# Reading a nanobody interface, mutation by mutation

The starting design is a 116-residue nanobody modelled against an amino acid-binding protein from Eggerthellaceae, possibly one domain of it. Nothing here is measured: structures and effects on binding are all computed.

Target: MISQLTVFLENREGRLASAIRTIAEAGINMQAMFLADTKDFGILRIFCDTPEKACRILREADYQAKLIDVVAVKVPNVPGSLSKLFDYLDDKDINVEYAHCFMVGDHAIDILKVADPALDVKLAAEGFEVCKPEDVYALD

Starting nanobody: EVKLVESGGGLVQPGGSLRLSCAASGSTEPFVLMGWYRQTPGKQRDLVADIFIDGVTDYGDSVKGRFTISRDNTKNTVYLQMNSLKPEDTAVYYCYGWPASGNEYWGQGTQVTVSS

The predicted pose of the binder on its target:
């Protein structure tokens, strides 16, 4: 599994922009970000190449930030590729707590948060291309 | 005067089950994260499980598949269902809660003992 950064944003003006600026000023390359907004606060999830550094810097800047283990799946950027993955998850009754997708070149990276600690192994055995930490942190 | 109160600890045989509860009082808003750490004498506190206000969960490696965390946001309460308990699960279990900003809160701890 890989680490994804979660940041809680108070419902105050400029907190999102300030969090993003804090990461950028630290020289951290954000590959993707996702915002889930509730009426009371925002939940920002960030995929970057140095998630531990980003988490530490945000905590030092007085943000509530936490690393969460997720599965990253590499799929071709063609119609039906995502459907194949989620059809498998549905067929196996695997509960996905959240999922994010973003593009890298000619393929997509799917981020899956699941309770099953072996989902990465199960997906690899089914023939899906599961990203390892060394694959993510070597993206240069 | 936010206060976290744990309950449900005790003595149980290996293979048994316990359900821990932690209720928050004095808080006007739900915690964005609630959960449990545990500590054995002479060791650091280890993550057992936590749950975000939107229902996303995280588990320590040693409890995955055996423990289930849940929360009731209307009661500002977090629960830990512990199944297939092992002697290694013997520890003091501490409830904690993160507000949206500021310092986290900790409960007083409840003893769980798994012994035949």

Numbering runs sequentially along each chain, without an antibody scheme. The nanobody's CDR2 lies across target strands bearing F8, R45, K66 and K113. Its CDR1 touches the target's F8, F41 and K66, while CDR3 reaches target E10 and Q64. Every mutation is in the nanobody and is made on the current lead, the best design so far.

## Trial 1

Problem: In CDR2, F52 rests on target T6, F8, K66 and I68. In CDR3, P99 makes a backbone hydrogen bond to target Q64. Give me a call on F to E at position 52 with P to D at position 99: keep, cut, or indifferent?

Solution: Keep both; predicted binding improves greatly. E52 still touches target F8 and takes over the salt bridge to target R45 from the binder's D54, while D99 only grazes the target. A better-placed negative charge is the likely gain, though the mutations are not separated.

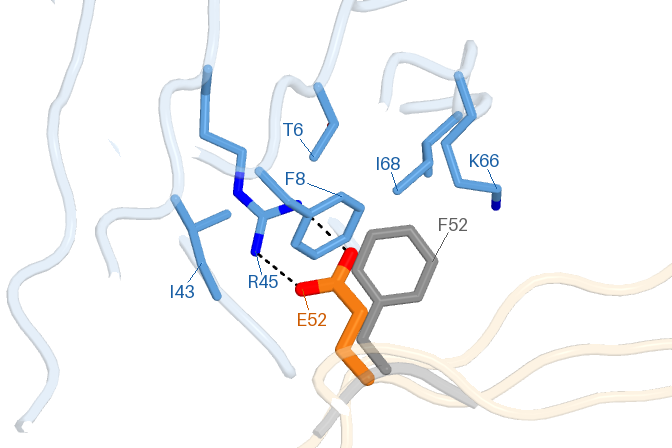
F to E at position 52 near target F8, R45 and K66, with the old side chain gray, the new one orange and target residues blue. These views use one predicted model apiece and draw its polar contacts as dashes; the description keeps to bonds found in a majority of the models.

## Trial 2

Problem: Consider V to L at position 32 with I to M at position 53. Both old residues touch target F41, and V32, in CDR1, also meets target F8. Does the pair raise, lower, or preserve binding?

Solution: It lowers predicted binding, so the current lead stays. Both replacements touch the same partners as before, leaving the loss unexplained.

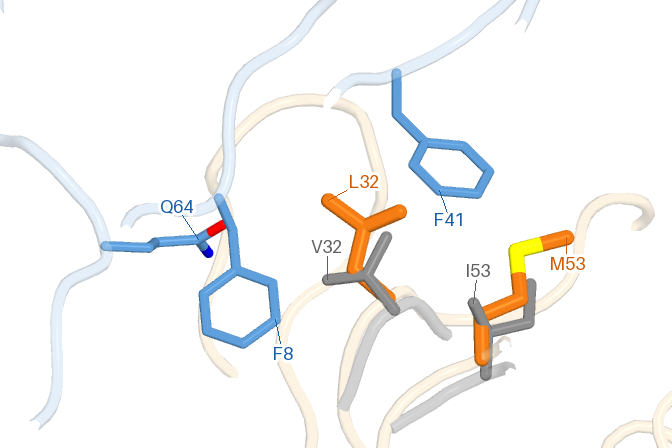
V to L at position 32 and I to M at position 53, with target F8 and F41.

## Trial 3

Problem: I53 leans on target F41, G55 grazes target E97, and A100 skims target E10, D40 and F41. Would a variant with I to Y at position 53, G to Y at position 55 and A to S at position 100 outcompete the current lead?

Solution: Yes, it is predicted to, and all three carry forward. Y53, S100 and the binder's P30 now surround target F41, while Y55 stays peripheral. Fuller burial of that ring may be the benefit.

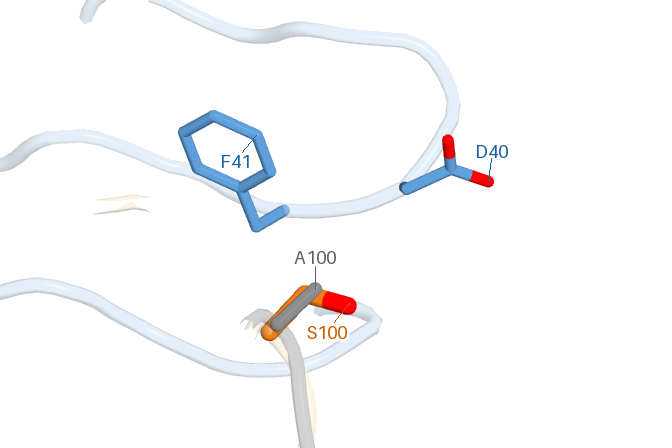
A to S at position 100, beside target D40 and F41.

## Trial 4

Problem: E52 contacts target F8 and R45, and S100 contacts target F41. What is your call on E to F at position 52 with S to A at position 100: keep, cut, or indifferent?

Solution: Cut; predicted binding worsens sharply, and no reliable pose emerges. Alanine at 100 served in an earlier lead, so suspicion falls on the lost glutamate.

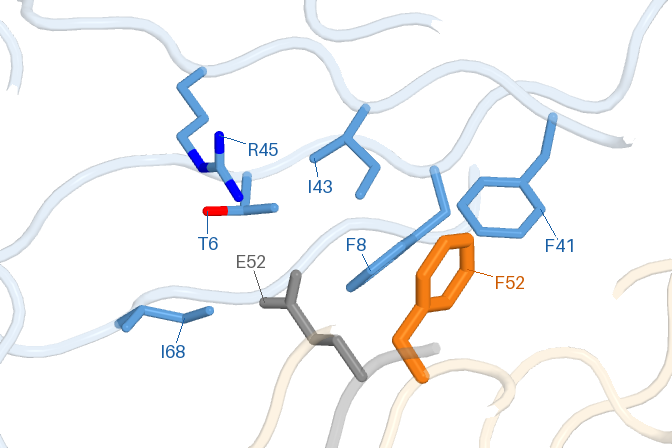
E to F at position 52, among target F8, I43 and R45.

## Trial 5

Problem: Consider D to L at position 50 with E to W at position 52. The old CDR2 acids pair with target K66 and R45, respectively. Is binding raised, lowered, or preserved?

Solution: Lowered drastically in the prediction, with no dependable placement. Hydrophobic replacements probably leave two positive target charges poorly compensated.

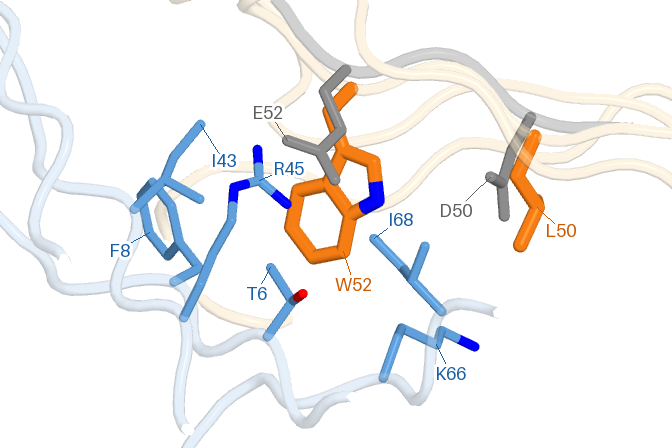
E to W at position 52 and D to L at position 50, with target F8, R45 and K66.

## Trial 6

Problem: Y55 and G102 only brush the target, at E97 and Q64 respectively. Would Y to H at position 55 with G to A at position 102 outcompete the current lead?

Solution: Plausibly not; they are predicted to be evenly matched, and the current lead stays. H55 remains peripheral, and A102 gains contact with target E10 and Q64. These edge positions seem to tolerate modest changes.

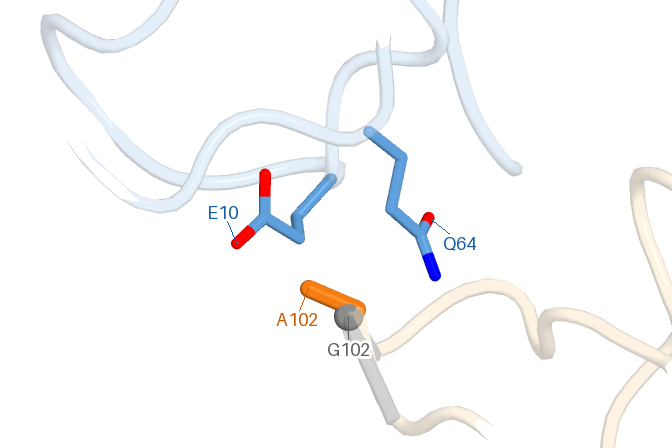
G to A at position 102, near target E10 and Q64.

## Trial 7

Problem: V32 and S100 flank target F41, and T57 hydrogen-bonds to target E97 and K113. Give me a call on V to F at position 32, T to I at position 57 and S to F at position 100: keep, cut, or indifferent?

Solution: Cut; modelled binding is far worse. The new rings reach additional target residues, but the binder's P30 loses target D40 and F41, and I57 retains only the backbone hydrogen bonds. Crowding and the missing hydroxyl could both contribute.

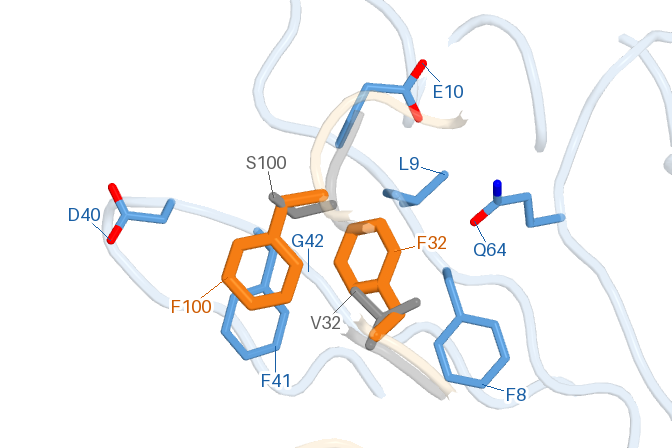
V to F at position 32 and S to F at position 100, with target F8, E10, D40 and F41.

## Trial 8

Problem: Consider Y to F at position 55 with W to T at position 98. Y55 hardly reaches target E97, whereas W98, in CDR3, covers target F8, Q64 and A65. Does binding rise, fall, or hold?

Solution: It is predicted to fall. F55 stays marginal, and T98 trades broad packing for a hydrogen bond to target Q64, probably a poor exchange.

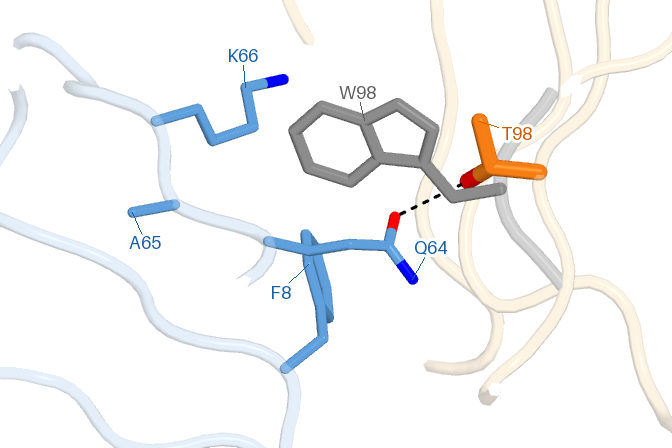
W to T at position 98, near target F8, Q64 and A65.

## Trial 9

Problem: D50 pairs with target K66, V56 sits against target Y98 and K113, and N103 makes a backbone hydrogen bond to target Q64. Would D to E at position 50, V to L at position 56 and N to T at position 103 beat the current lead?

Solution: No, the variant is expected to lose badly, and its pose is uncertain. Charge is conserved, so the longer side chains at 50 and 56 may fit poorly, though position 103 could also matter.

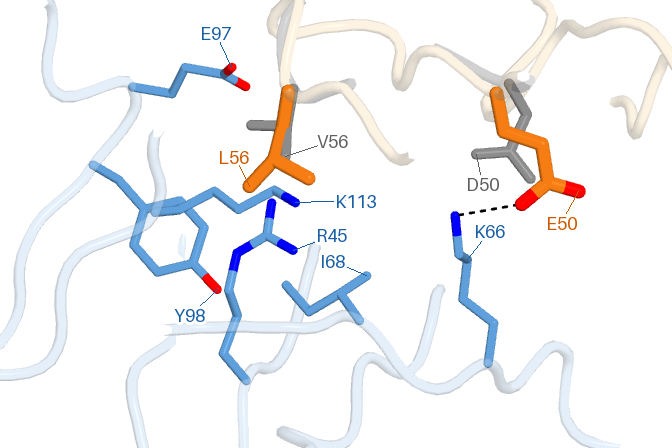
V to L at position 56 and D to E at position 50, with target K66, Y98 and K113.

## Trial 10

Problem: P30, in CDR1, lies against target D40 and F41, while D99 just brushes target Q64. Make a call on P to I at position 30 with D to S at position 99: keep, cut, or indifferent?

Solution: Keep; predicted binding improves, making this the current lead. I30 holds the same partners, S99 has no lasting contact, and the binder's V32 and E52 now reach target I43. Replacing the rigid proline may let CDR1 settle better, although shedding a charge could also help.

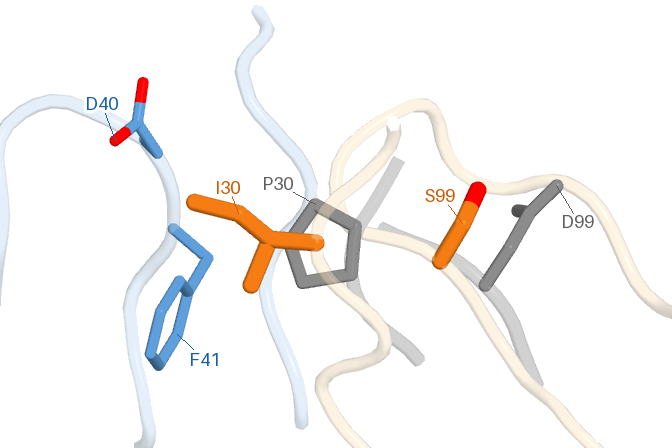
P to I at position 30 and D to S at position 99, with target D40 and F41.

## Trial 11

Problem: Consider W to F at position 98 with S to Y at position 100. W98 now spans target F8, L9, E10 and Q64, while S100 touches target F41 and bonds backbone to backbone with target N11. Does this raise, lower, or preserve binding?

Solution: It lowers predicted binding steeply. F98 loses target L9 and E10, and Y100 reaches target D40 but gives up the backbone bond. CDR3 seems to need a broad ring at 98 and a small residue at 100.

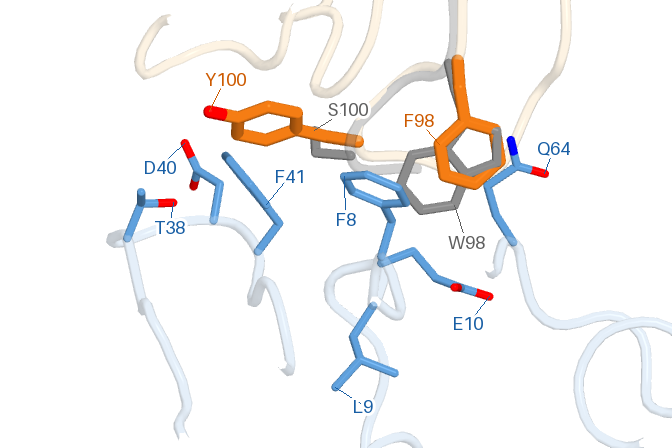
W to F at position 98 and S to Y at position 100, with target F8, L9, E10 and F41.

## Trial 12

Problem: D50 and E52 pair with target K66 and R45, and G102 skims target E10. Would D to N at position 50, E to K at position 52 and G to L at position 102 outcompete the current lead?

Solution: No, a heavy loss is predicted, without a trustworthy pose. Neutralizing one acid and reversing the other likely turns attraction into repulsion.

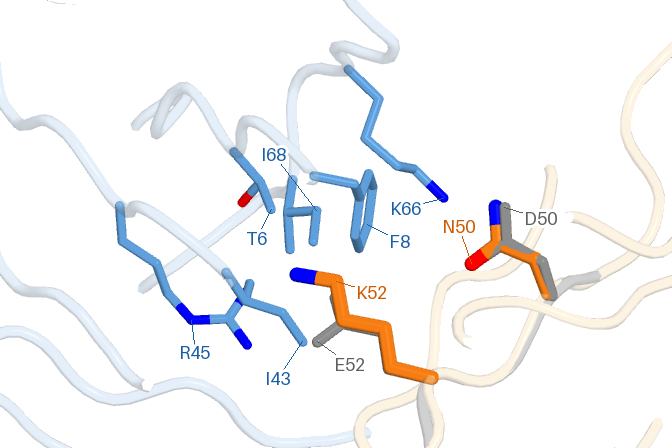
E to K at position 52 and D to N at position 50, laid onto the earlier design's pose near target R45 and K66.

## Trial 13

Problem: I30 and Y53 both press on target F41, and I30 also meets target D40. Your call on I to F at position 30 with Y to R at position 53: keep, cut, or indifferent?

Solution: Cut; computed binding worsens. R53 still touches target F41, but F30 does not, suggesting a looser enclosure of that ring.

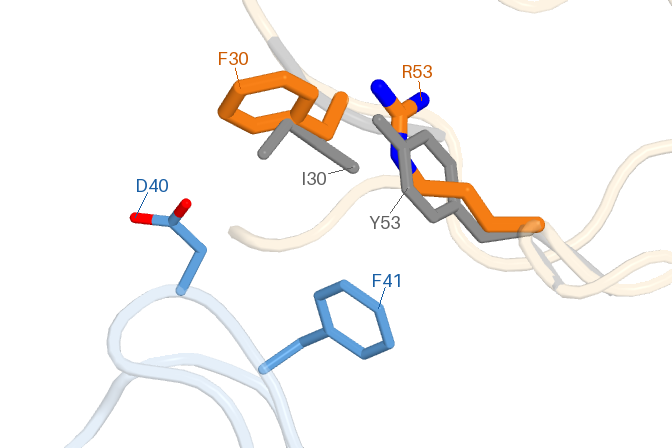
I to F at position 30 and Y to R at position 53, beside target D40 and F41.

## Trial 14

Problem: Consider I to P at position 30 with E to F at position 52. I30 touches target D40 and F41, and E52 engages target F8, I43 and R45. Is binding raised, lowered, or preserved?

Solution: Lowered severely in the model, which finds no convincing pose. Earlier leads accommodate proline at 30, again pointing toward the glutamate.

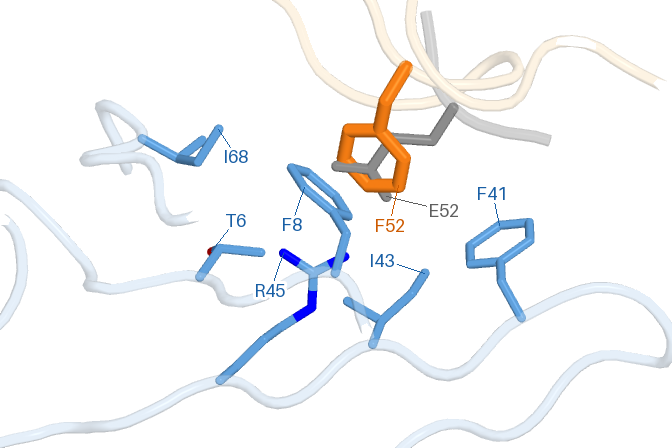
E to F at position 52, with target F8, I43 and R45.

## Trial 15

Problem: E52 bridges to target R45, and Y53 rests on target F41. Would E to F at position 52 with Y to I at position 53 outcompete the current lead?

Solution: No, it is predicted to lose by a wide margin. F52 shifts to target T6, K66 and I68, and the binder's D54 recovers the bridge to R45. I53 keeps target F41, but I30 and V32 both lose it. This suggests that E52 also helps position CDR1.

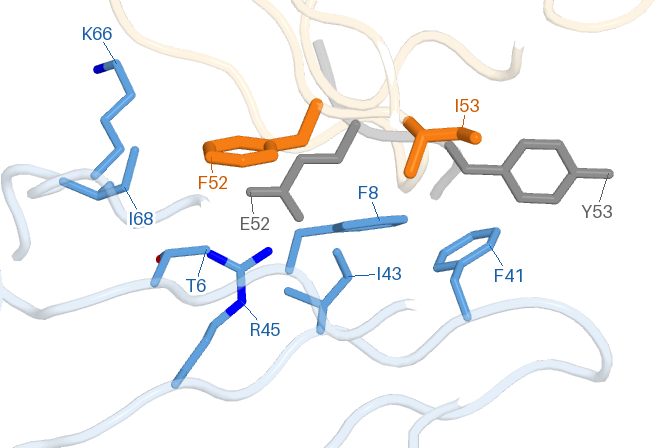
E to F at position 52 and Y to I at position 53, with target T6, F41, R45, K66 and I68.

## Trial 16

Problem: Y55 grazes target E97, and V56 nestles against target Y98 and K113. Give me a call on Y to W at position 55 with V to F at position 56: keep, cut, or indifferent?

Solution: Cut; predicted binding is far worse, and the placement is unresolved. As in trial 9, a larger residue at 56 may not fit, though W55 could share the blame.

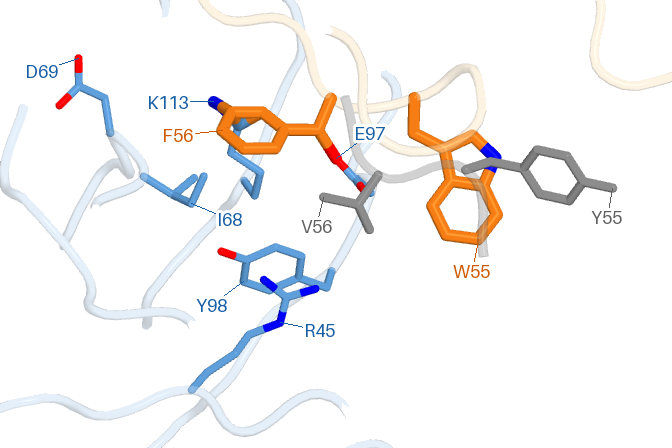
V to F at position 56 and Y to W at position 55, near target E97, Y98 and K113.

## What this target wants

The best design comes from trial 10 and carries I30, E52, Y53, Y55, S99 and S100. It has a confidently modelled interface and is predicted to bind far better than the start.

Final nanobody: EVKLVESGGGLVQPGGSLRLSCAASGSTEIFVLMGWYRQTPGKQRDLVADIEYDYVTDYGDSVKGRFTISRDNTKNTVYLQMNSLKPEDTAVYYCYGWSSSGNEYWGQGTQVTVSS

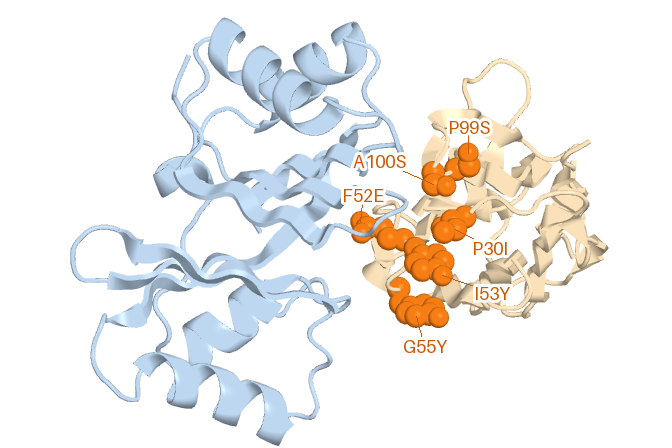
The final complex, with the target pale blue, the binder pale orange and side chains that differ from the start as orange spheres.

Every trial combines mutations, so individual preferences are inferences. The predictions favor acids facing the target's positive charges: the binder's E52 against R45, and its D50 and D58 against K66. They favor enclosing target F41 with aliphatic I30 and V32, aromatic Y53 and small S100. They also favor a broad W98 over target F8 through E10, a compact V56 against target Y98, and T57 hydrogen-bonding to target E97.

The predictions disfavor replacing either acid at binder positions 50 and 52, shrinking 98, or adding bulk at 32, 56 or 100. Touching more of the target does not by itself improve modelled binding.